Scientist: What is the starting design, and how does it sit on its target? I have a 74-residue minibinder and a DUF1488 family protein from Burkholderia.

Target: MDSGSLVWAGVPHNSDGVVFQVRVGRGLQRFHVARTVLEKALDLERLASDARQLECFYEQLSSILSVARKARSKAKADTVSLNIADFLRTSNARAGQDSAAAMRRAP

Starting binder: SNLFDAEPAGPIFSKRFGNFIVYFHPFLLRKKGTKEESLIALAFESDRPLSEKEAKELAEIHLEDFIEFFEENQ

A model of the two together, with the target as the first chain:
Amino acid sequence: MDSGSLVWAGVPHNSDGVVFQVRVGRGLQRFHVARTVLEKALDLERLASDARQLECFYEQLSSILSVARKARSKAKADTVSLNIADFLRTSNARAGQDSAAAMRRAP
Amino acid sequence: SNLFDAEPAGPIFSKRFGNFIVYFHPFLLRKKGTKEESLIALAFESDRPLSEKEAKELAEIHLEDFIEFFEENQ
């Protein structure tokens, strides 16, 4: 994804995650990361406020944009929903040794 | 906007993410005639720091664009 890609992000009134729009090449594409995806793949706590959902989105922005770029190439929809599986494919190391592996081996 | 009222929900702030800076503009969006309110945060990226004046001007443009887009997609 090219630099300067994010156009806007917001939490809809039903509080179900983050909807955002990205500039991809010369076009625009909207995406949705559901609350459950934030919780299960992106380290968001349960019952998080709207503000926390946006904060989580910003903390994980690089990962989310990487997944969004790949998901766009395989889907043709006005809004592309990003799934938990999309994040697992991007982070192969997560499955067996999660955050402990991240540092150090550096536990 | 004929369908929504928007009001600031906090000051504009920024966070650095590697080689770019993301500006965050929070506001409350309320559908006229109802009690439905949503916390919406507009984000826009910059490859350079913006002055306070520049950030406020861009935030207003992004808010206007967002509301128009949101009304058309209701």

Colleague: The structures here are computed, and each outcome is a prediction drawn from a modelled interface, not a measurement. The binder's F17, F20, V22 and F24, on strands 2 and 3, cover a helical patch of the target formed by L54, Y58 and L61. On binder strand 4, S38 meets target H13, L39 meets D50 and A51, A41 meets L54, and A43 meets L6 and Y58. From binder helix 1, F66 and F69 lean on target W8.

Scientist: Each step is compared with the parent, the best design so far. What does F66->L do to that helix position beside target W8?

Colleague: It is predicted to be harmless, with no gain, so the parent stays. Leucine still reaches W8, which suggests that this contact does not require an aromatic ring.

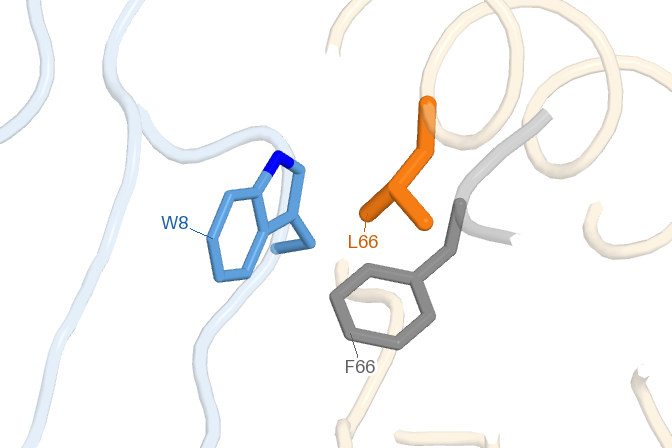
F66->L beside target W8, with the old side chain gray, the new one orange and target residues blue. Only one of the repeated predictions is pictured each time, with dashes for its possible hydrogen bonds; the discussion ignores those that don't recur across predictions.

Scientist: And Y23->F, on strand 3, where the tyrosine has no lasting contact with the target?

Colleague: Predicted binding is about the same, and the mutation is left behind. Phenylalanine finds no steady partner either, so the hydroxyl probably matters little to the interface.

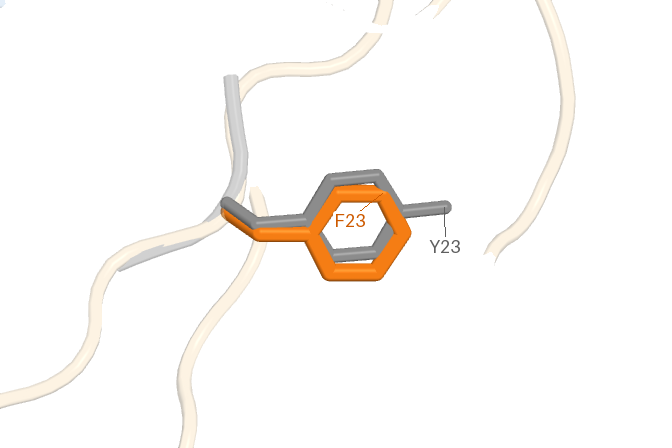
Y23->F, with no target residue near enough to draw.

Scientist: Binder A41 rests against target L54. What about A41->V?

Colleague: That is predicted to be neutral and is not kept. Valine also rests against L54, its extra methyl groups apparently reaching nothing new.

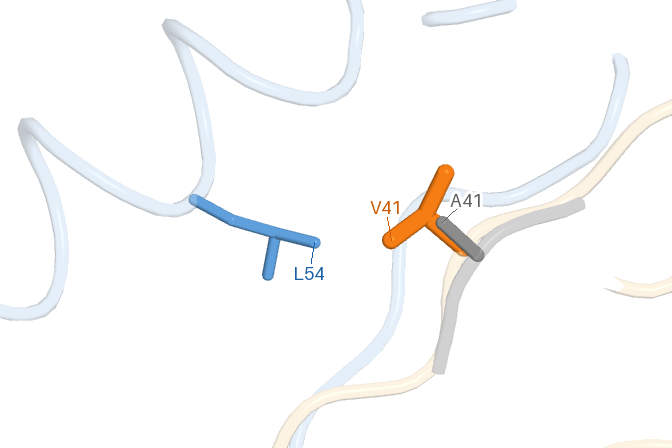
A41->V next to target L54, with the old binder overlaid on the new pose.

Scientist: H62, on the binder's helix, only grazes target V7. How does H62->L fare?

Colleague: It is predicted to impair binding severely, and histidine stays. The variant cannot be placed reliably on the target. Histidine's shape or polarity may matter, but so light a contact does not explain so large a loss.

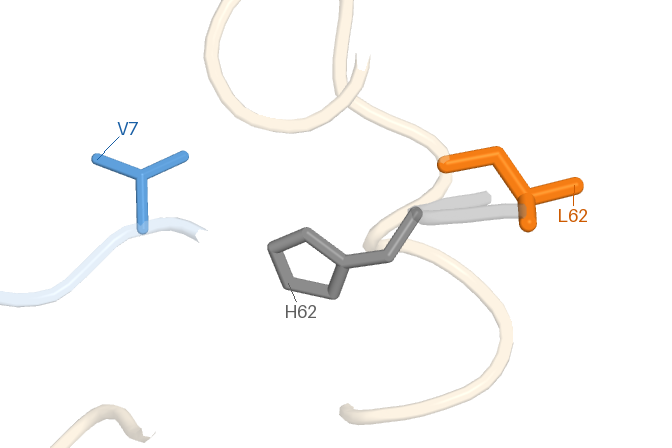
H62->L near target V7, overlaid on the parent's pose.

Scientist: What happens with A43->W, where the alanine lies against target L6 and Y58?

Colleague: This is predicted to be very harmful and is dropped. No dependable binding arrangement emerges. The likely trouble is a bulky indole in a space suited to a methyl group.

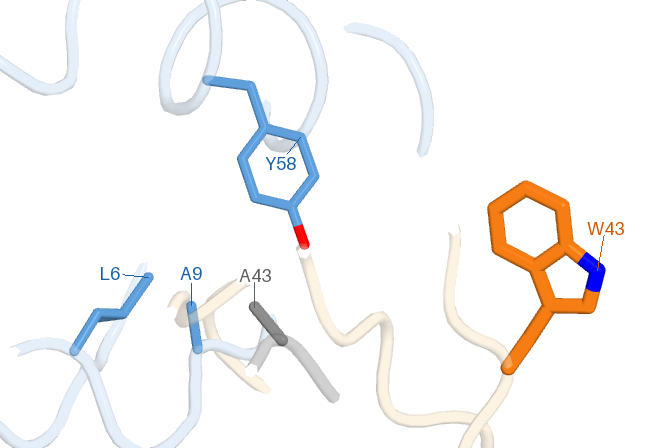
A43->W with target L6, A9 and Y58, overlaid on the parent's pose.

Scientist: Binder F69 leans on target W8. What comes of F69->E?

Colleague: A large impairment is predicted, so the parent is unchanged. The binder's placement becomes uncertain. In this parent, trading a ring against tryptophan for a charge may remove support that the rest of the interface cannot replace.

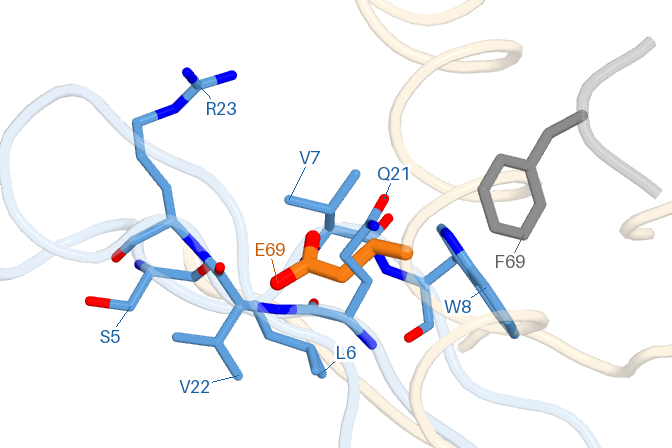
F69->E on the parent's pose, amid target residues including V7, W8, Q21 and R23.

Scientist: How about L39->R, where the leucine contacts target D50 and A51?

Colleague: It is predicted to be harmless but no better, and leucine stays. Arginine forms no salt bridge with D50 and merely brushes the target's loop at P12 and H13. The leucine's contacts seem dispensable.

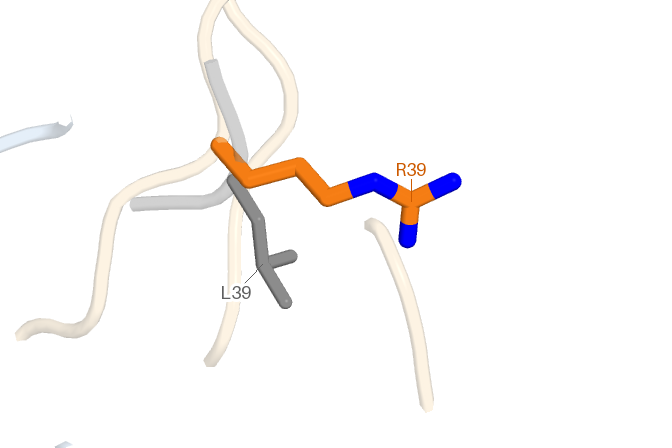
L39->R, with the old binder overlaid on the new pose and no target residue near enough to draw.

Scientist: Back at binder A41, against target L54, what does A41->Y do?

Colleague: It is predicted to improve binding, and this variant becomes the parent. Tyrosine spans target D50 and L54, while its backbone hydrogen-bonds to the backbone of target V11. The ring probably reaches surface that alanine and valine cannot, helping strand 4 settle alongside the target's strand.

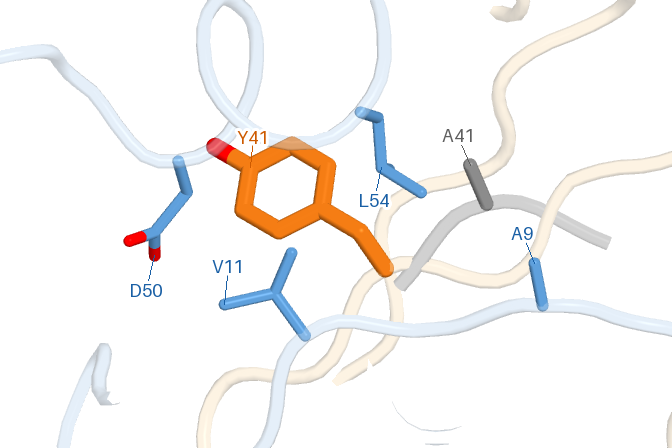
A41->Y with target A9, V11, D50 and L54.

Scientist: In this parent, A43 touches target L54 and Y58, and its backbone hydrogen-bonds to Y58 and the backbone of target A9. What about A43->V?

Colleague: Valine is predicted to be very harmful, so alanine remains. As with tryptophan, there is no trustworthy model of the complex. Even a small branch may be too much where the two backbones come this close.

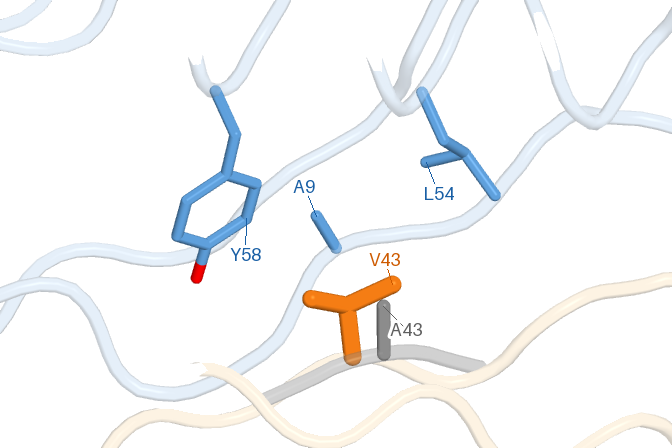
A43->V with target A9, L54 and Y58.

Scientist: Further along strand 4, E45 contacts target S3. How does E45->P turn out?

Colleague: It is predicted to impair binding and is discarded. Proline touches target L6, and binder F44 gains contact with target W8, but binder K15 loses target E55 and binder Y41 loses target D50. Proline restricts the backbone and lacks an amide hydrogen, so it may distort the strand.

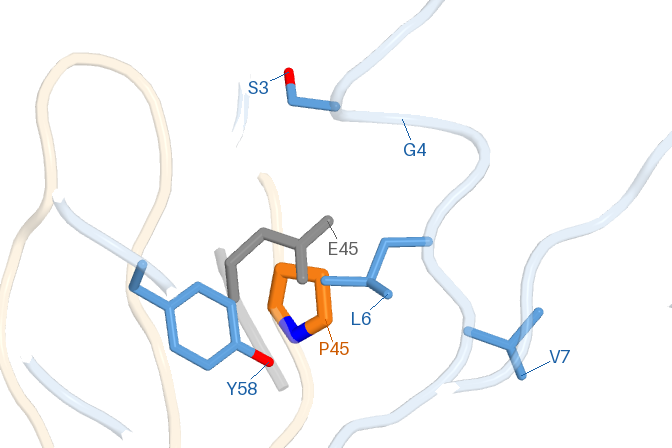
E45->P with target S3, G4, L6, V7 and Y58.

Scientist: Binder H62 now sits against target V7. What is the verdict on H62->F?

Colleague: The mutation is predicted to harm binding greatly and is not kept. The variant has no convincing placement. Together with the leucine result, that suggests neither hydrophobic bulk nor a flat ring replaces the smaller, polar imidazole.

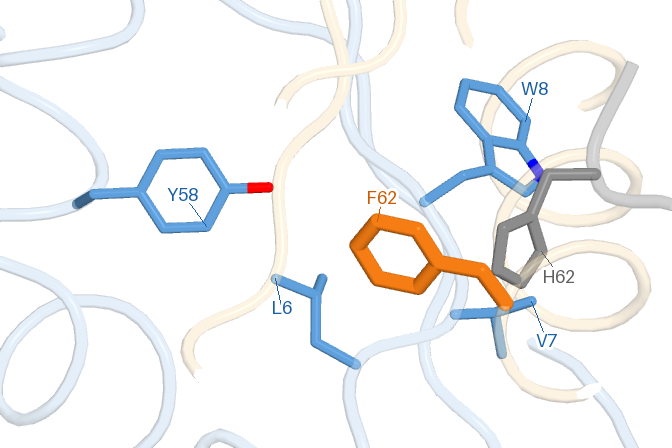
H62->F with target L6, V7, W8 and Y58, overlaid on the parent's pose.

Scientist: And H62->R, at that same contact with target V7?

Colleague: Arginine is predicted to be harmful, though less so, and histidine stays. It hydrogen-bonds to the V7 backbone, but binder L42 loses target W8, and the binder's A43 backbone loses its bond to target Y58. Polarity may suit the site, while the extra length disturbs its surroundings.

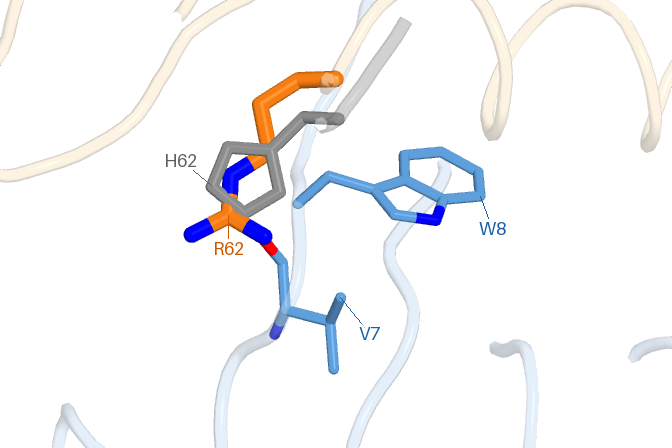
H62->R beside target V7 and W8.

Scientist: In the current parent, F69 lies against target V19 and R30. What does F69->Y bring?

Colleague: It is predicted to be very helpful and is carried forward. Tyrosine contacts target V19 and T79, although binder Y41 loses target L54 and binder A43 loses its hydrogen bond to target Y58. The hydroxyl may suit this partly polar surface, but no new hydrogen bond appears, and the contacts do not explain the size of the gain.

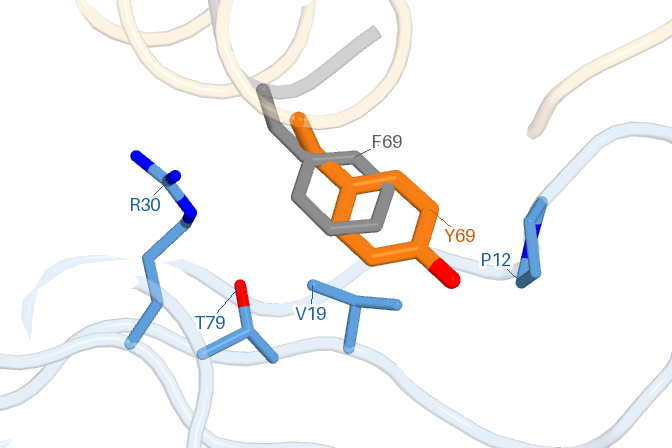
F69->Y with target P12, V19, R30 and T79, with the old binder overlaid on the new pose.

Scientist: Its neighbor F70 presses on the target's loop at P12 and H13. What about F70->I?

Colleague: Binding is predicted to improve, making this the parent. Isoleucine only skims that loop, but binder I40 and F66 gain contact with target P12, and binder Y69 with target R30. Binder K15 and S38 lose hold of target E55 and H13, respectively. A smaller side chain may let its neighbors settle closer.

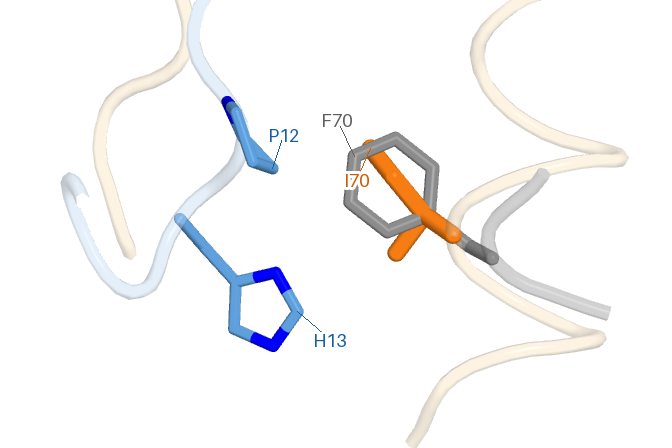
F70->I beside target P12 and H13.

Scientist: Binder Y41 now touches target D50 and keeps its backbone bond to target V11. How does Y41->W compare?

Colleague: It is predicted to make little difference, so tyrosine stays. Tryptophan keeps those interactions and adds target A51, while binder F24 gains target Y58 and binder E72 is no longer near the like-charged target D78. Tyrosine apparently already supplies what a large ring can offer here.

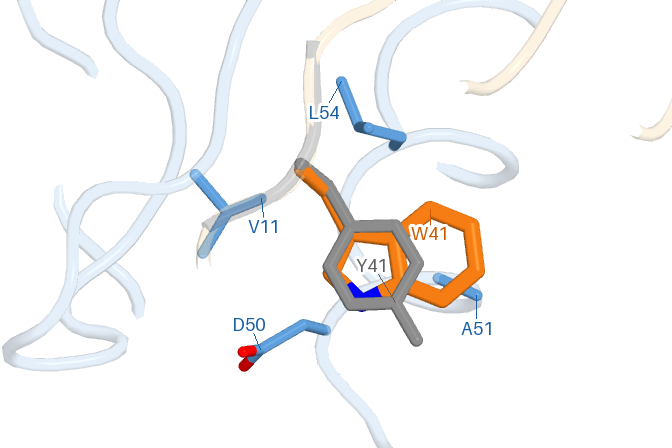
Y41->W with target V11, D50, A51 and L54.

Scientist: Binder E72 forms a salt bridge with target R30 and lies near target D78. What follows from E72->Y?

Colleague: The swap is predicted to be harmless, without displacing the parent. Tyrosine has no stable target contact. Losing an attraction and a repulsion together may roughly cancel out.

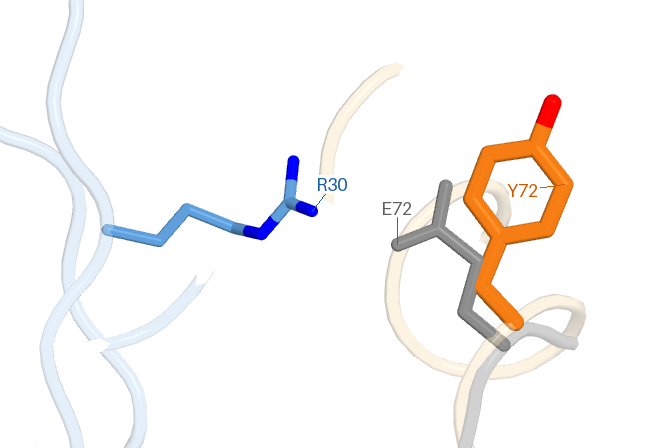
E72->Y near target R30.

Scientist: On strand 3, F24 covers target L54 and E55. What about F24->V?

Colleague: Predicted binding hardly moves, and phenylalanine is retained. Valine keeps only L54, so a modest hydrophobic contact seems sufficient.

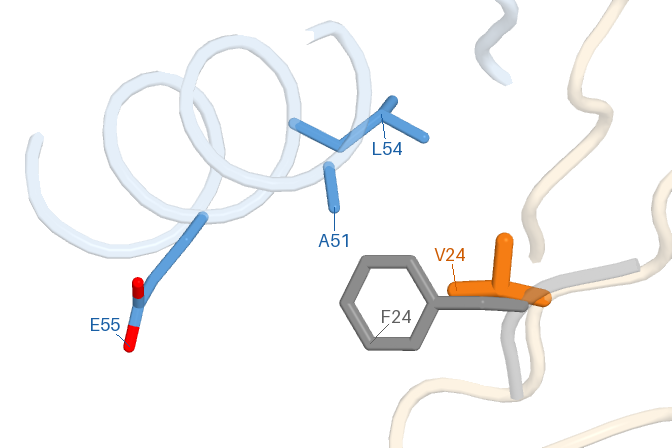
F24->V with target A51, L54 and E55.

Scientist: Binder Y69 sits against target V19, R30 and T79. What does Y69->E do?

Colleague: Here glutamate is predicted to be harmless, though no improvement, so tyrosine stays. It keeps those contacts, forms a salt bridge with R30 and hydrogen-bonds to T79. Target R30 also gains a salt bridge with binder E68 and a hydrogen bond with the binder's D65 backbone. These polar bonds may compensate for the ring. In the starting design, where glutamate is predicted to be very harmful, this position faces target W8, so its effect appears to depend on the parent.

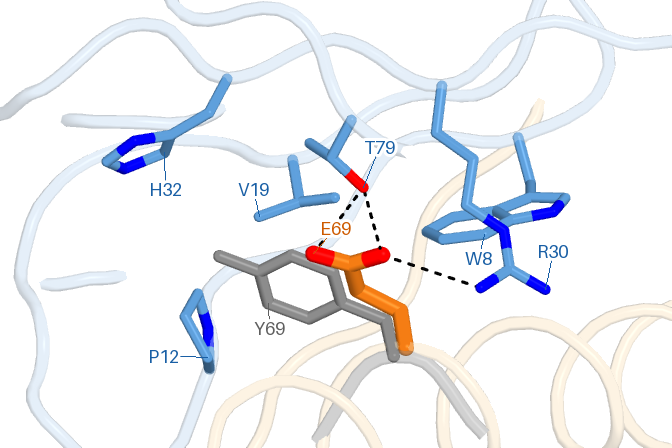
Y69->E with target W8, P12, V19, R30, H32 and T79.

Scientist: Which design ranks highest overall?

Colleague: The one carrying A41->Y + F69->Y + F70->I, which is predicted to bind far better than the start and has a confidently modelled interface.

Its sequence: SNLFDAEPAGPIFSKRFGNFIVYFHPFLLRKKGTKEESLIYLAFESDRPLSEKEAKELAEIHLEDFIEYIEENQ

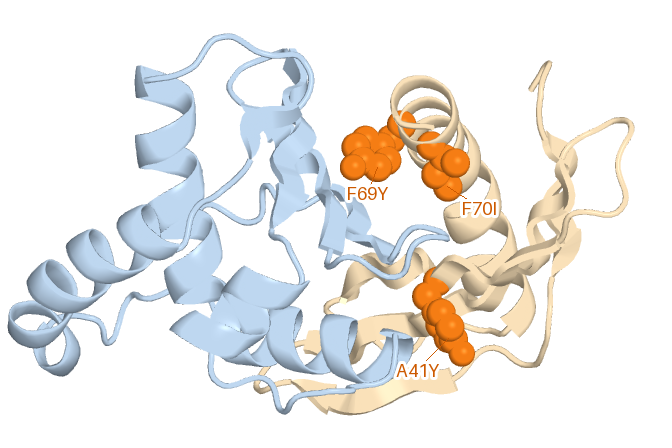
The whole final complex, with the target pale blue, the binder pale orange and the side chains from A41->Y + F69->Y + F70->I as orange spheres.

Scientist: So what does this target want from a binder?

Colleague: The predictions favor a strand that pairs with the target's backbone, joining binder positions 41 and 43 to target V11 and A9. They favor a large aromatic at 41, either tyrosine or tryptophan, and alanine at 43. Alongside, the binder's hydrophobic F17, F20, V22 and F24 cover the target helix around L54 and Y58, with valine tolerated at 24. In the final model, binder K15 also forms a salt bridge with target E55.

Binder L42, H62, D65 and F66 gather around target W8, while binder I40 and F66 meet target P12. On the binder's helix, the predictions favor histidine at 62, isoleucine over phenylalanine at 70, and tyrosine at 69 facing target V19, R30 and T79. Glutamate matches that tyrosine in the final setting, where it has polar partners, but is disfavored in the starting one. The other things the predictions argue against are added bulk at 43, proline at 45, and leucine, phenylalanine or arginine at 62.